# A helical minibinder against ribitol 2-dehydrogenase

The starting design was a 63-residue binder of three helices, lying with its first helix along a largely hydrophobic surface of ribitol 2-dehydrogenase from Pseudomonadota.

Target sequence: MNASVFSMNTSLAGKVAAVTGAASGIGLECAKIMLQAGAKVVLIDRDADKLREVVGELGEHALPLQVDLMDGAQVDGILTQILQLAGRLDIFHANAGAYIGGAVEEGDPDVWERVLKLNTSAAFRSVRAVLPHLIAQKSGDIIFTSSIAGVVPVVWEPIYTASKFAVQAFVHSPVGRWRSTAYASARCCPARW

Starting binder: SSNDDNTTRDILFLIHYIAMEEQGKLDESIREDVKKLMDMINNGASPEEIDEMKDEIMEKIMQ

Here is the predicted structure of the unmutated complex.
Amino acid sequence: MNASVFSMNTSLAGKVAAVTGAASGIGLECAKIMLQAGAKVVLIDRDADKLREVVGELGEHALPLQVDLMDGAQVDGILTQILQLAGRLDIFHANAGAYIGGAVEEGDPDVWERVLKLNTSAAFRSVRAVLPHLIAQKSGDIIFTSSIAGVVPVVWEPIYTASKFAVQAFVHSPVGRWRSTAYASARCCPARW
Amino acid sequence: SSNDDNTTRDILFLIHYIAMEEQGKLDESIREDVKKLMDMINNGASPEEIDEMKDEIMEKIMQ
């Protein structure tokens, strides 16, 4: 599928999005498409060199923000930095994550702990950091990148599967509360295959 | 046409699956549906038509 071209009916003009894990992969592609749709995008990633490289190719509406999501203090400050760079926030895309597969008895638990933290508590903490702003604003969208592994168990991926089930549970648990504050939670469940 | 109730969410749904396609992660039948959804949104399809296509895409992803 060639790069999308959005008409005025699909425009994100006037909106600011922030995308985590945006220096590569799905996050970078989402950011590119949001820019094509007229949004200003804060691209968030821990890899400052890669972030500078990709932002340099994307024009003046792509704004880099280096954050290590494994560092809670950096995560807690993420909203302030987004507002300093872009002046507002309308869309927060919690996309950062890592894949891990393999047999349980052969796995490295220290790697599991990092993957679980990145895919779950770090993502949830980042949402906690931005959510009060969206609630006060009475508008905005929060999106998580999930997986089919968050809906059905996928063999050879028990830790990754567990992390994506947790993301699905988080997204669906506060549904009524979020609707009452005039913001929306969107879940994306990308096909792995 | 614009329906502000769900327009941003429809665009974000579309963006995610276009991004999956750019990474080579959609099978052919889902790819065709994502392209159709993009055309429907760009041409101002009704909210009901858009919701039906999103449901079809999700059903194929979940099968």

In that helix, Leu12 rested on the target's Ile91, Asp141 and Ile143, while Ile15 met its Phe6, Cys30, Ile33 and Met34. Farther along, binder Ala19, Glu22 and Gln23 gathered around target Glu29. The second helix reached the target's N-terminal segment, and the third touched its Val151.

All structures and binding changes here came from calculations on modelled interfaces, not from measurements. Each mutant was built from the running best and compared with it.

## S2D

S2D was predicted to be neutral. Neither serine nor aspartate in the binder's N-terminal loop held a lasting contact with the target, so the new charge had no evident partner. The starting design remained the running best.

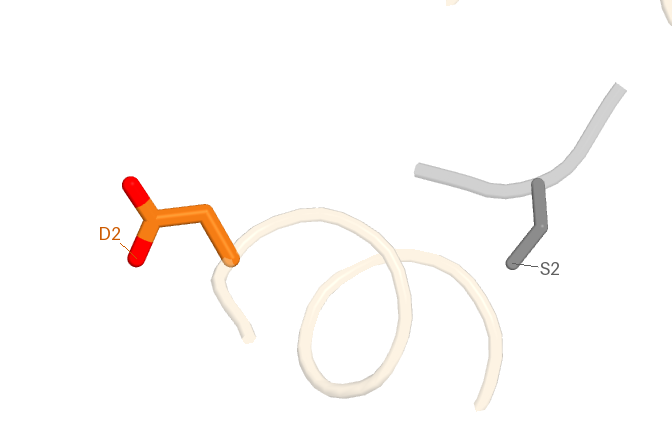
S2D, with the old binder laid onto the new pose and no target residue near enough to draw; close-ups show old side chains in gray, new ones in orange and target residues in blue. Dashes in these pictures mark polar contacts in a single prediction; the text follows the consensus of the predictions, so the two can differ.

## H16L/E21Q

H16L/E21Q was strongly disfavored by the calculation, which found no reliable placement for the mutant. Binder His16 had rested against target Thr145, and Glu21 against target Met1. The pair removed a polar ring and a negative charge together, so the loss could not be assigned to either.

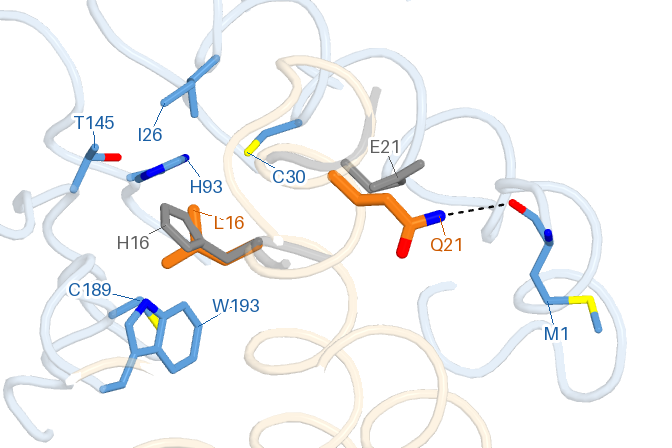
H16L/E21Q, with target residues including Met1, Thr145 and Cys189.

## I15P/R31K

With I15P/R31K, predicted affinity was far lower and the pose became uncertain. Binder Ile15 had filled the hydrophobic patch around target Ile33 and Met34, whereas Arg31 only grazed target Met1. Proline lacks the backbone NH that a helix needs, making it the likelier cause, though it was not tested alone.

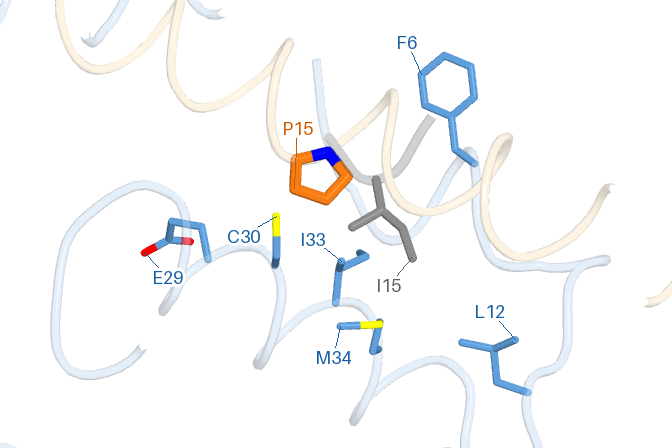
I15P, among target Phe6, Cys30, Ile33 and Met34.

## A19Q/M20E/E21V

A19Q/M20E/E21V was predicted to be highly deleterious. Binder Ala19 had fitted against target Glu29 and Cys30, Met20 against Ile26, and Glu21 against Met1. No dependable pose emerged, but crowding at position 19 or a charge beside hydrophobic Ile26 could have been responsible.

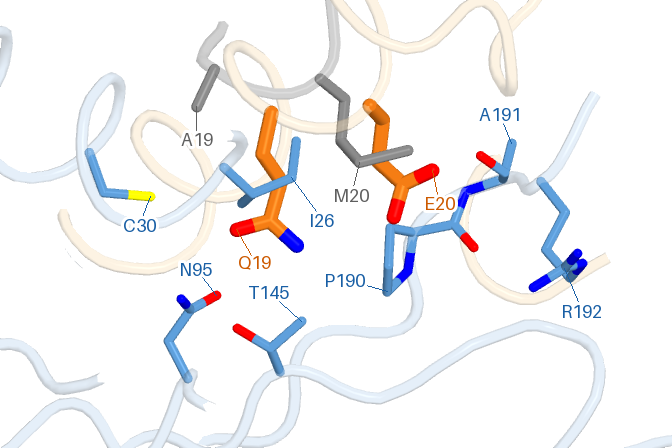
A19Q and M20E laid onto the earlier design's pose, near target Ile26, Cys30 and Pro190.

## I18T/I41S/G44S

The I18T/I41S/G44S mutant was predicted to bind much more weakly, and could not be placed with confidence. Binder Ile18 had covered target Met1 and Ile33, Ile41 had met Thr10, and Gly44 had skimmed Asn9. Trading two isoleucines for smaller, polar residues plausibly gave up too much nonpolar contact.

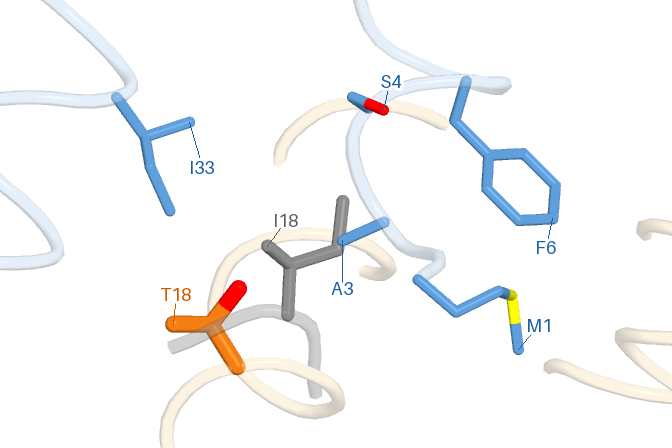
I18T, near target Met1, Phe6 and Ile33.

## A19I/E22D

The calculation heavily disfavored A19I/E22D and left its pose unresolved. Isoleucine put a branched side chain where binder Ala19 had lain close to target Glu29 and Cys30, perhaps more than would fit. Aspartate shortened binder Glu22 but kept its negative charge, which had sat near that of target Glu29.

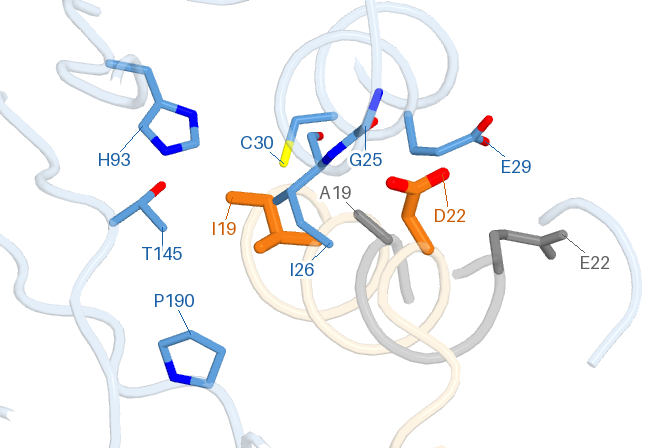
A19I/E22D laid onto the earlier design's pose, beside target Ile26, Glu29 and Cys30.

## R9E/I11Y/E22L

Predicted affinity was much lower for R9E/I11Y/E22L, again without a trustworthy pose. Leucine removed the like charge beside target Glu29, but glutamate introduced one where binder Arg9 had brushed target Asp141. Tyrosine also added bulk where binder Ile11 had met target Thr10, Ser11 and Leu12. These effects could not be separated.

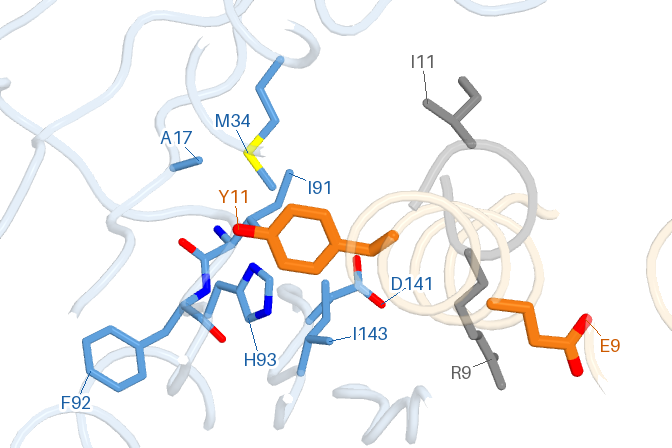
I11Y and R9E laid onto the earlier design's pose, with target Met34, Ile91, Asp141 and Ile143.

## I15F/M38H/N42F

I15F/M38H/N42F was predicted to be deleterious, and its placement was uncertain. Binder Met38 and Asn42 had made only glancing contact with the target's N-terminal segment, while Ile15 had been central to the interface. Phenylalanine kept position 15 hydrophobic, but its rigid ring may have fitted poorly. The starting design was still the running best.

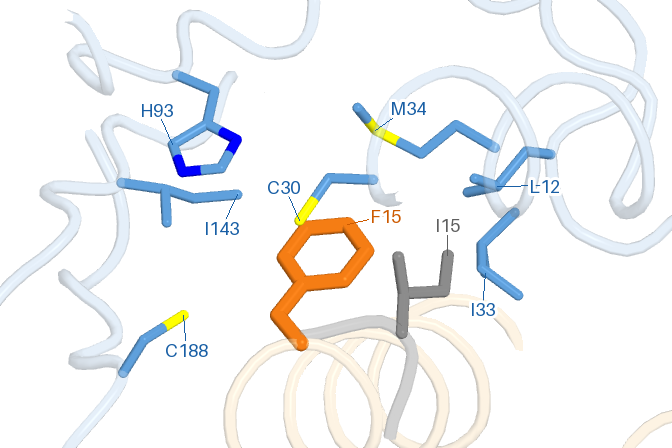
I15F, surrounded by target Leu12, Cys30, Ile33 and Met34.

## I11V

I11V was predicted to bind more tightly and became the running best. One carbon smaller, binder Val11 kept target Thr10 and Leu12 but let go of Ser11. The pose shifted: binder Met38 gained target Phe6 and Ile41 gained Asn9, while Ile15 lost Cys30. The smaller side chain may have let the second helix settle closer to the target's N-terminal segment.

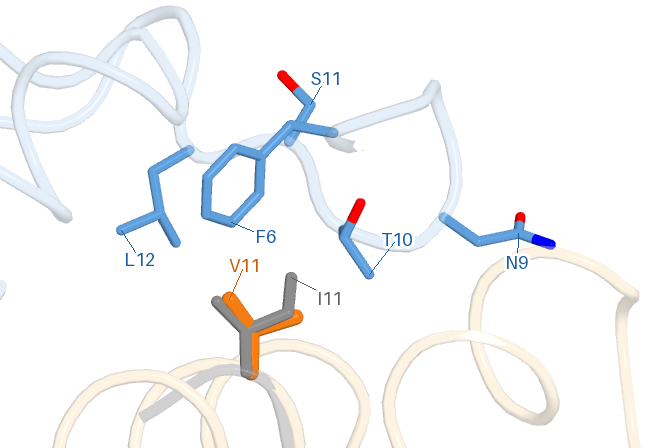
I11V, beside target Thr10, Ser11 and Leu12.

## F13Y/Y17M/A19G

Predicted affinity was lower for F13Y/Y17M/A19G. Binder positions 13 and 17, previously without stable contacts, now just reached the target loop around Cys188. Gly19 only skimmed target Glu29 and Cys30, where alanine had sat firmly. The pose moved, adding some contacts but costing binder Ile41 its backbone hydrogen bond to target Asn9. Glycine may have weakened both the fit and the helix.

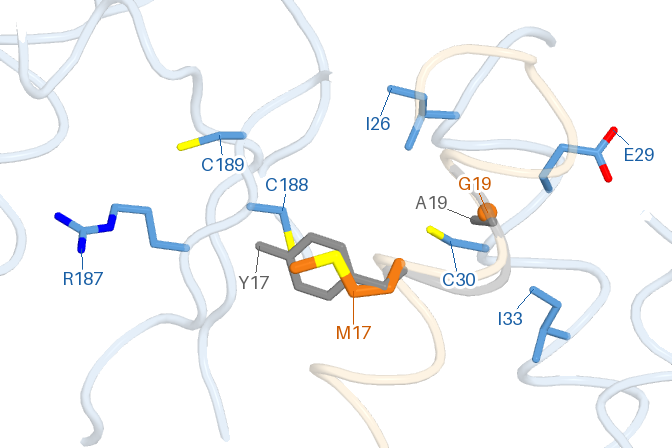
A19G and Y17M, with target Glu29, Cys30, Ile33, Arg187 and Cys188.

## V11R/M58W

V11R/M58W was strongly disfavored by the calculation and yielded no convincing pose. Binder Met58 had lacked a consistent target contact, while Val11 had nestled against target Thr10 and Leu12. A long, charged arginine probably suited that spot poorly, although tryptophan could also have disturbed the binder's own helices.

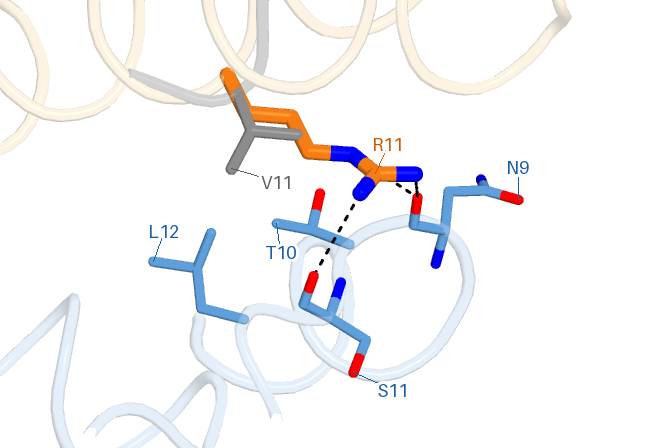
V11R, next to target Asn9, Thr10, Ser11 and Leu12.

## Y17R

On its own, Y17R was predicted to bind far more weakly, with no well-defined pose. Binder Tyr17 had held no persistent target contact, so the contacts did not explain the loss. Repulsion from nearby target Arg187 was one possibility.

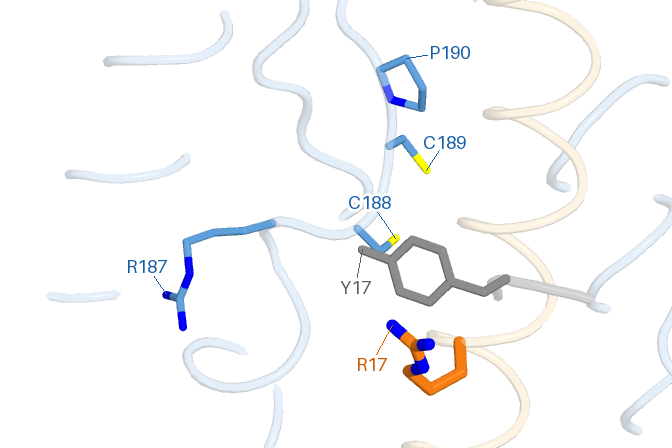
Y17R, near the target loop from Arg187 to Pro190.

## D4A/E22R

D4A/E22R was favored by the calculation and became the running best, with Val11 retained. Binder position 4 stayed clear of the target. At position 22, arginine replaced the like-charge pairing with a salt bridge to target Glu29, lay against Ile33 and hydrogen-bonded to Gln36. That made the charge reversal the probable source of the gain, though it was not isolated.

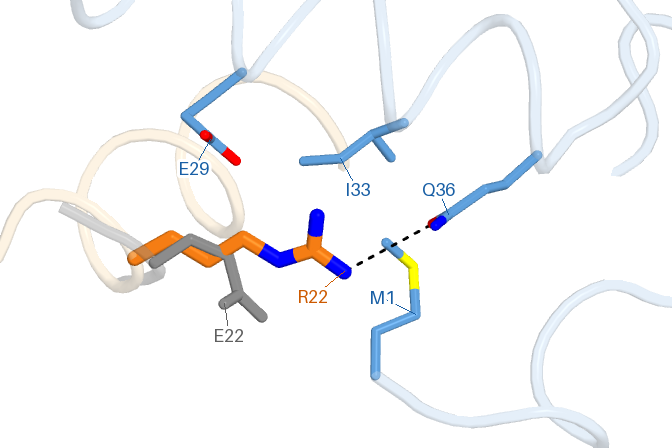
E22R, with target Met1, Glu29, Ile33 and Gln36.

## A4F/I15L/I41V

A4F/I15L/I41V gave a much lower predicted affinity. Binder Phe4 found no stable partner, and Leu15 met the same target Cys30, Ile33 and Met34 as isoleucine had. Val41, however, lost target Thr10 and the backbone hydrogen bond to Asn9, touching Met8 instead. As the pose shifted, binder Val11, Ala19 and Arg22 each lost a contact, suggesting that even conservative substitutions could unseat the first helix.

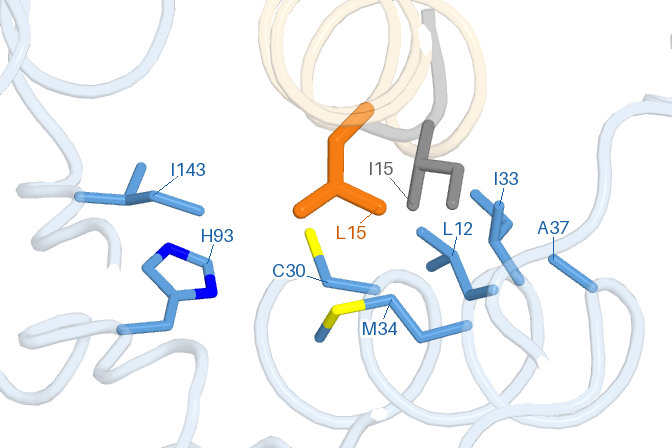
I15L, among target Cys30, Ile33, Met34 and Ile143.

## I18K

The single substitution I18K was predicted to be severely deleterious. Lysine still reached target Ile33 but lost Met1, and in the shifted pose binder Asn42 gave up its backbone hydrogen bond to target Asn9. A branched, nonpolar side chain at position 18 seemed to help hold the target's N-terminal segment in place.

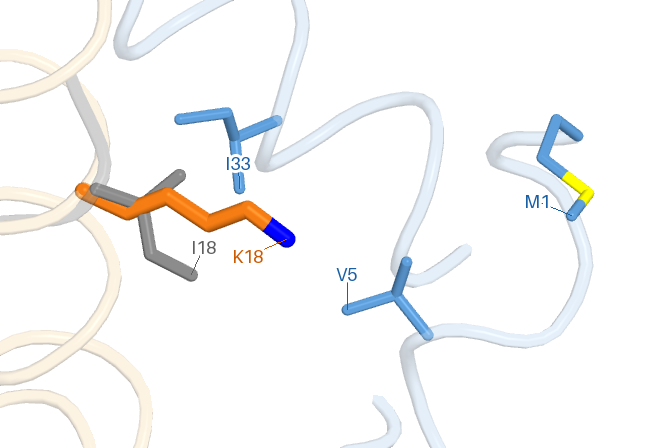
I18K, near target Met1, Val5 and Ile33.

## R22Y

R22Y was predicted to bind much more weakly, and its pose could not be established. Binder Arg22 had paired with target Glu29, hydrogen-bonded to Gln36 and leaned on Ile33. Tyrosine offers nonpolar surface and a hydroxyl but cannot form a salt bridge, which supported the inference that positive charge mattered here.

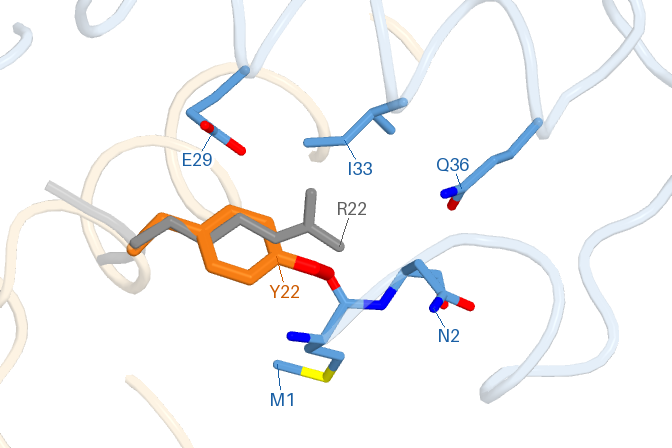
R22Y, with target Glu29, Ile33 and Gln36.

## H16L/K25M/I61M

Predicted affinity was higher for H16L/K25M/I61M, which became the running best. Binder Leu16 rested on target Cys188, giving up histidine's contacts with Thr145 and Cys189, including a hydrogen bond to the Cys189 backbone. Positions 25 and 61 had hardly reached the target; now Met25 lay against its Ile26 and Pro190, and Met61 against Cys189, Pro190 and Ala191.

Broader nonpolar coverage of this loop was the likely benefit. H16L had also been part of the disfavored H16L/E21Q, so its own contribution remained unclear.

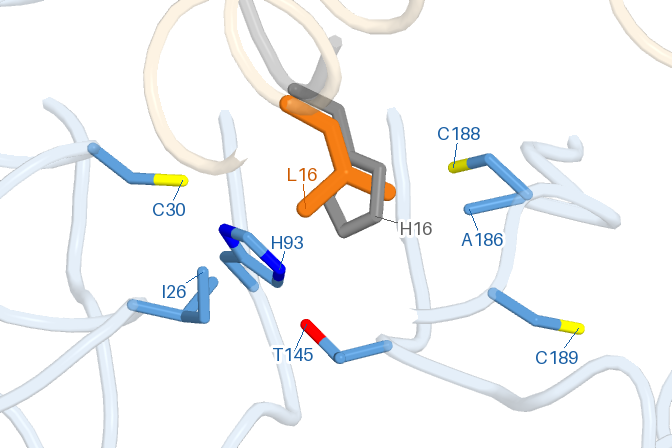
H16L, near target Thr145, Cys188 and Cys189.

## What the predictions favored against this target

The best design overall carried D4A/I11V/H16L/E22R/K25M/I61M. It had a confidently modelled interface and was predicted to bind far more tightly than the start.

Final binder: SSNADNTTRDVLFLILYIAMERQGMLDESIREDVKKLMDMINNGASPEEIDEMKDEIMEKMMQ

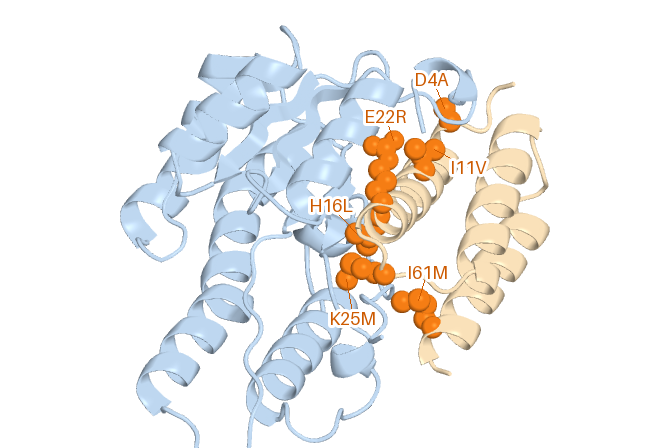
The whole final complex, with the target in pale blue, the binder in pale orange and side chains that differ from the start as orange spheres.

The predictions favored a closely fitted, hydrophobic first helix. The binder had Val11 against target Thr10 and Leu12, Leu12 against Ile91 and Ile143, Ile15 against Cys30, Ile33 and Met34, and Ile18 against Met1 and Ile33. Alanine suited position 19, since mutants with either larger or smaller residues there were disfavored, though always alongside other substitutions.

Around that core, the preferred design set positive charges opposite the target's acids, with Arg22 at Glu29 and Arg9 at Asp141. Its Ile41 and Asn42 hydrogen-bonded to target Asn9 through the backbone, while nonpolar Leu16, Met20, Met25 and Met61 covered target Ile26 and the loop from Cys188 to Ala191.

The clearest things to avoid, each disfavored by the calculation on its own, were arginine at binder position 17, lysine at 18 and tyrosine in place of Arg22. Combined substitutions also argued, less directly, against bulk at position 11, replacing Ile15 and shortening Ile41.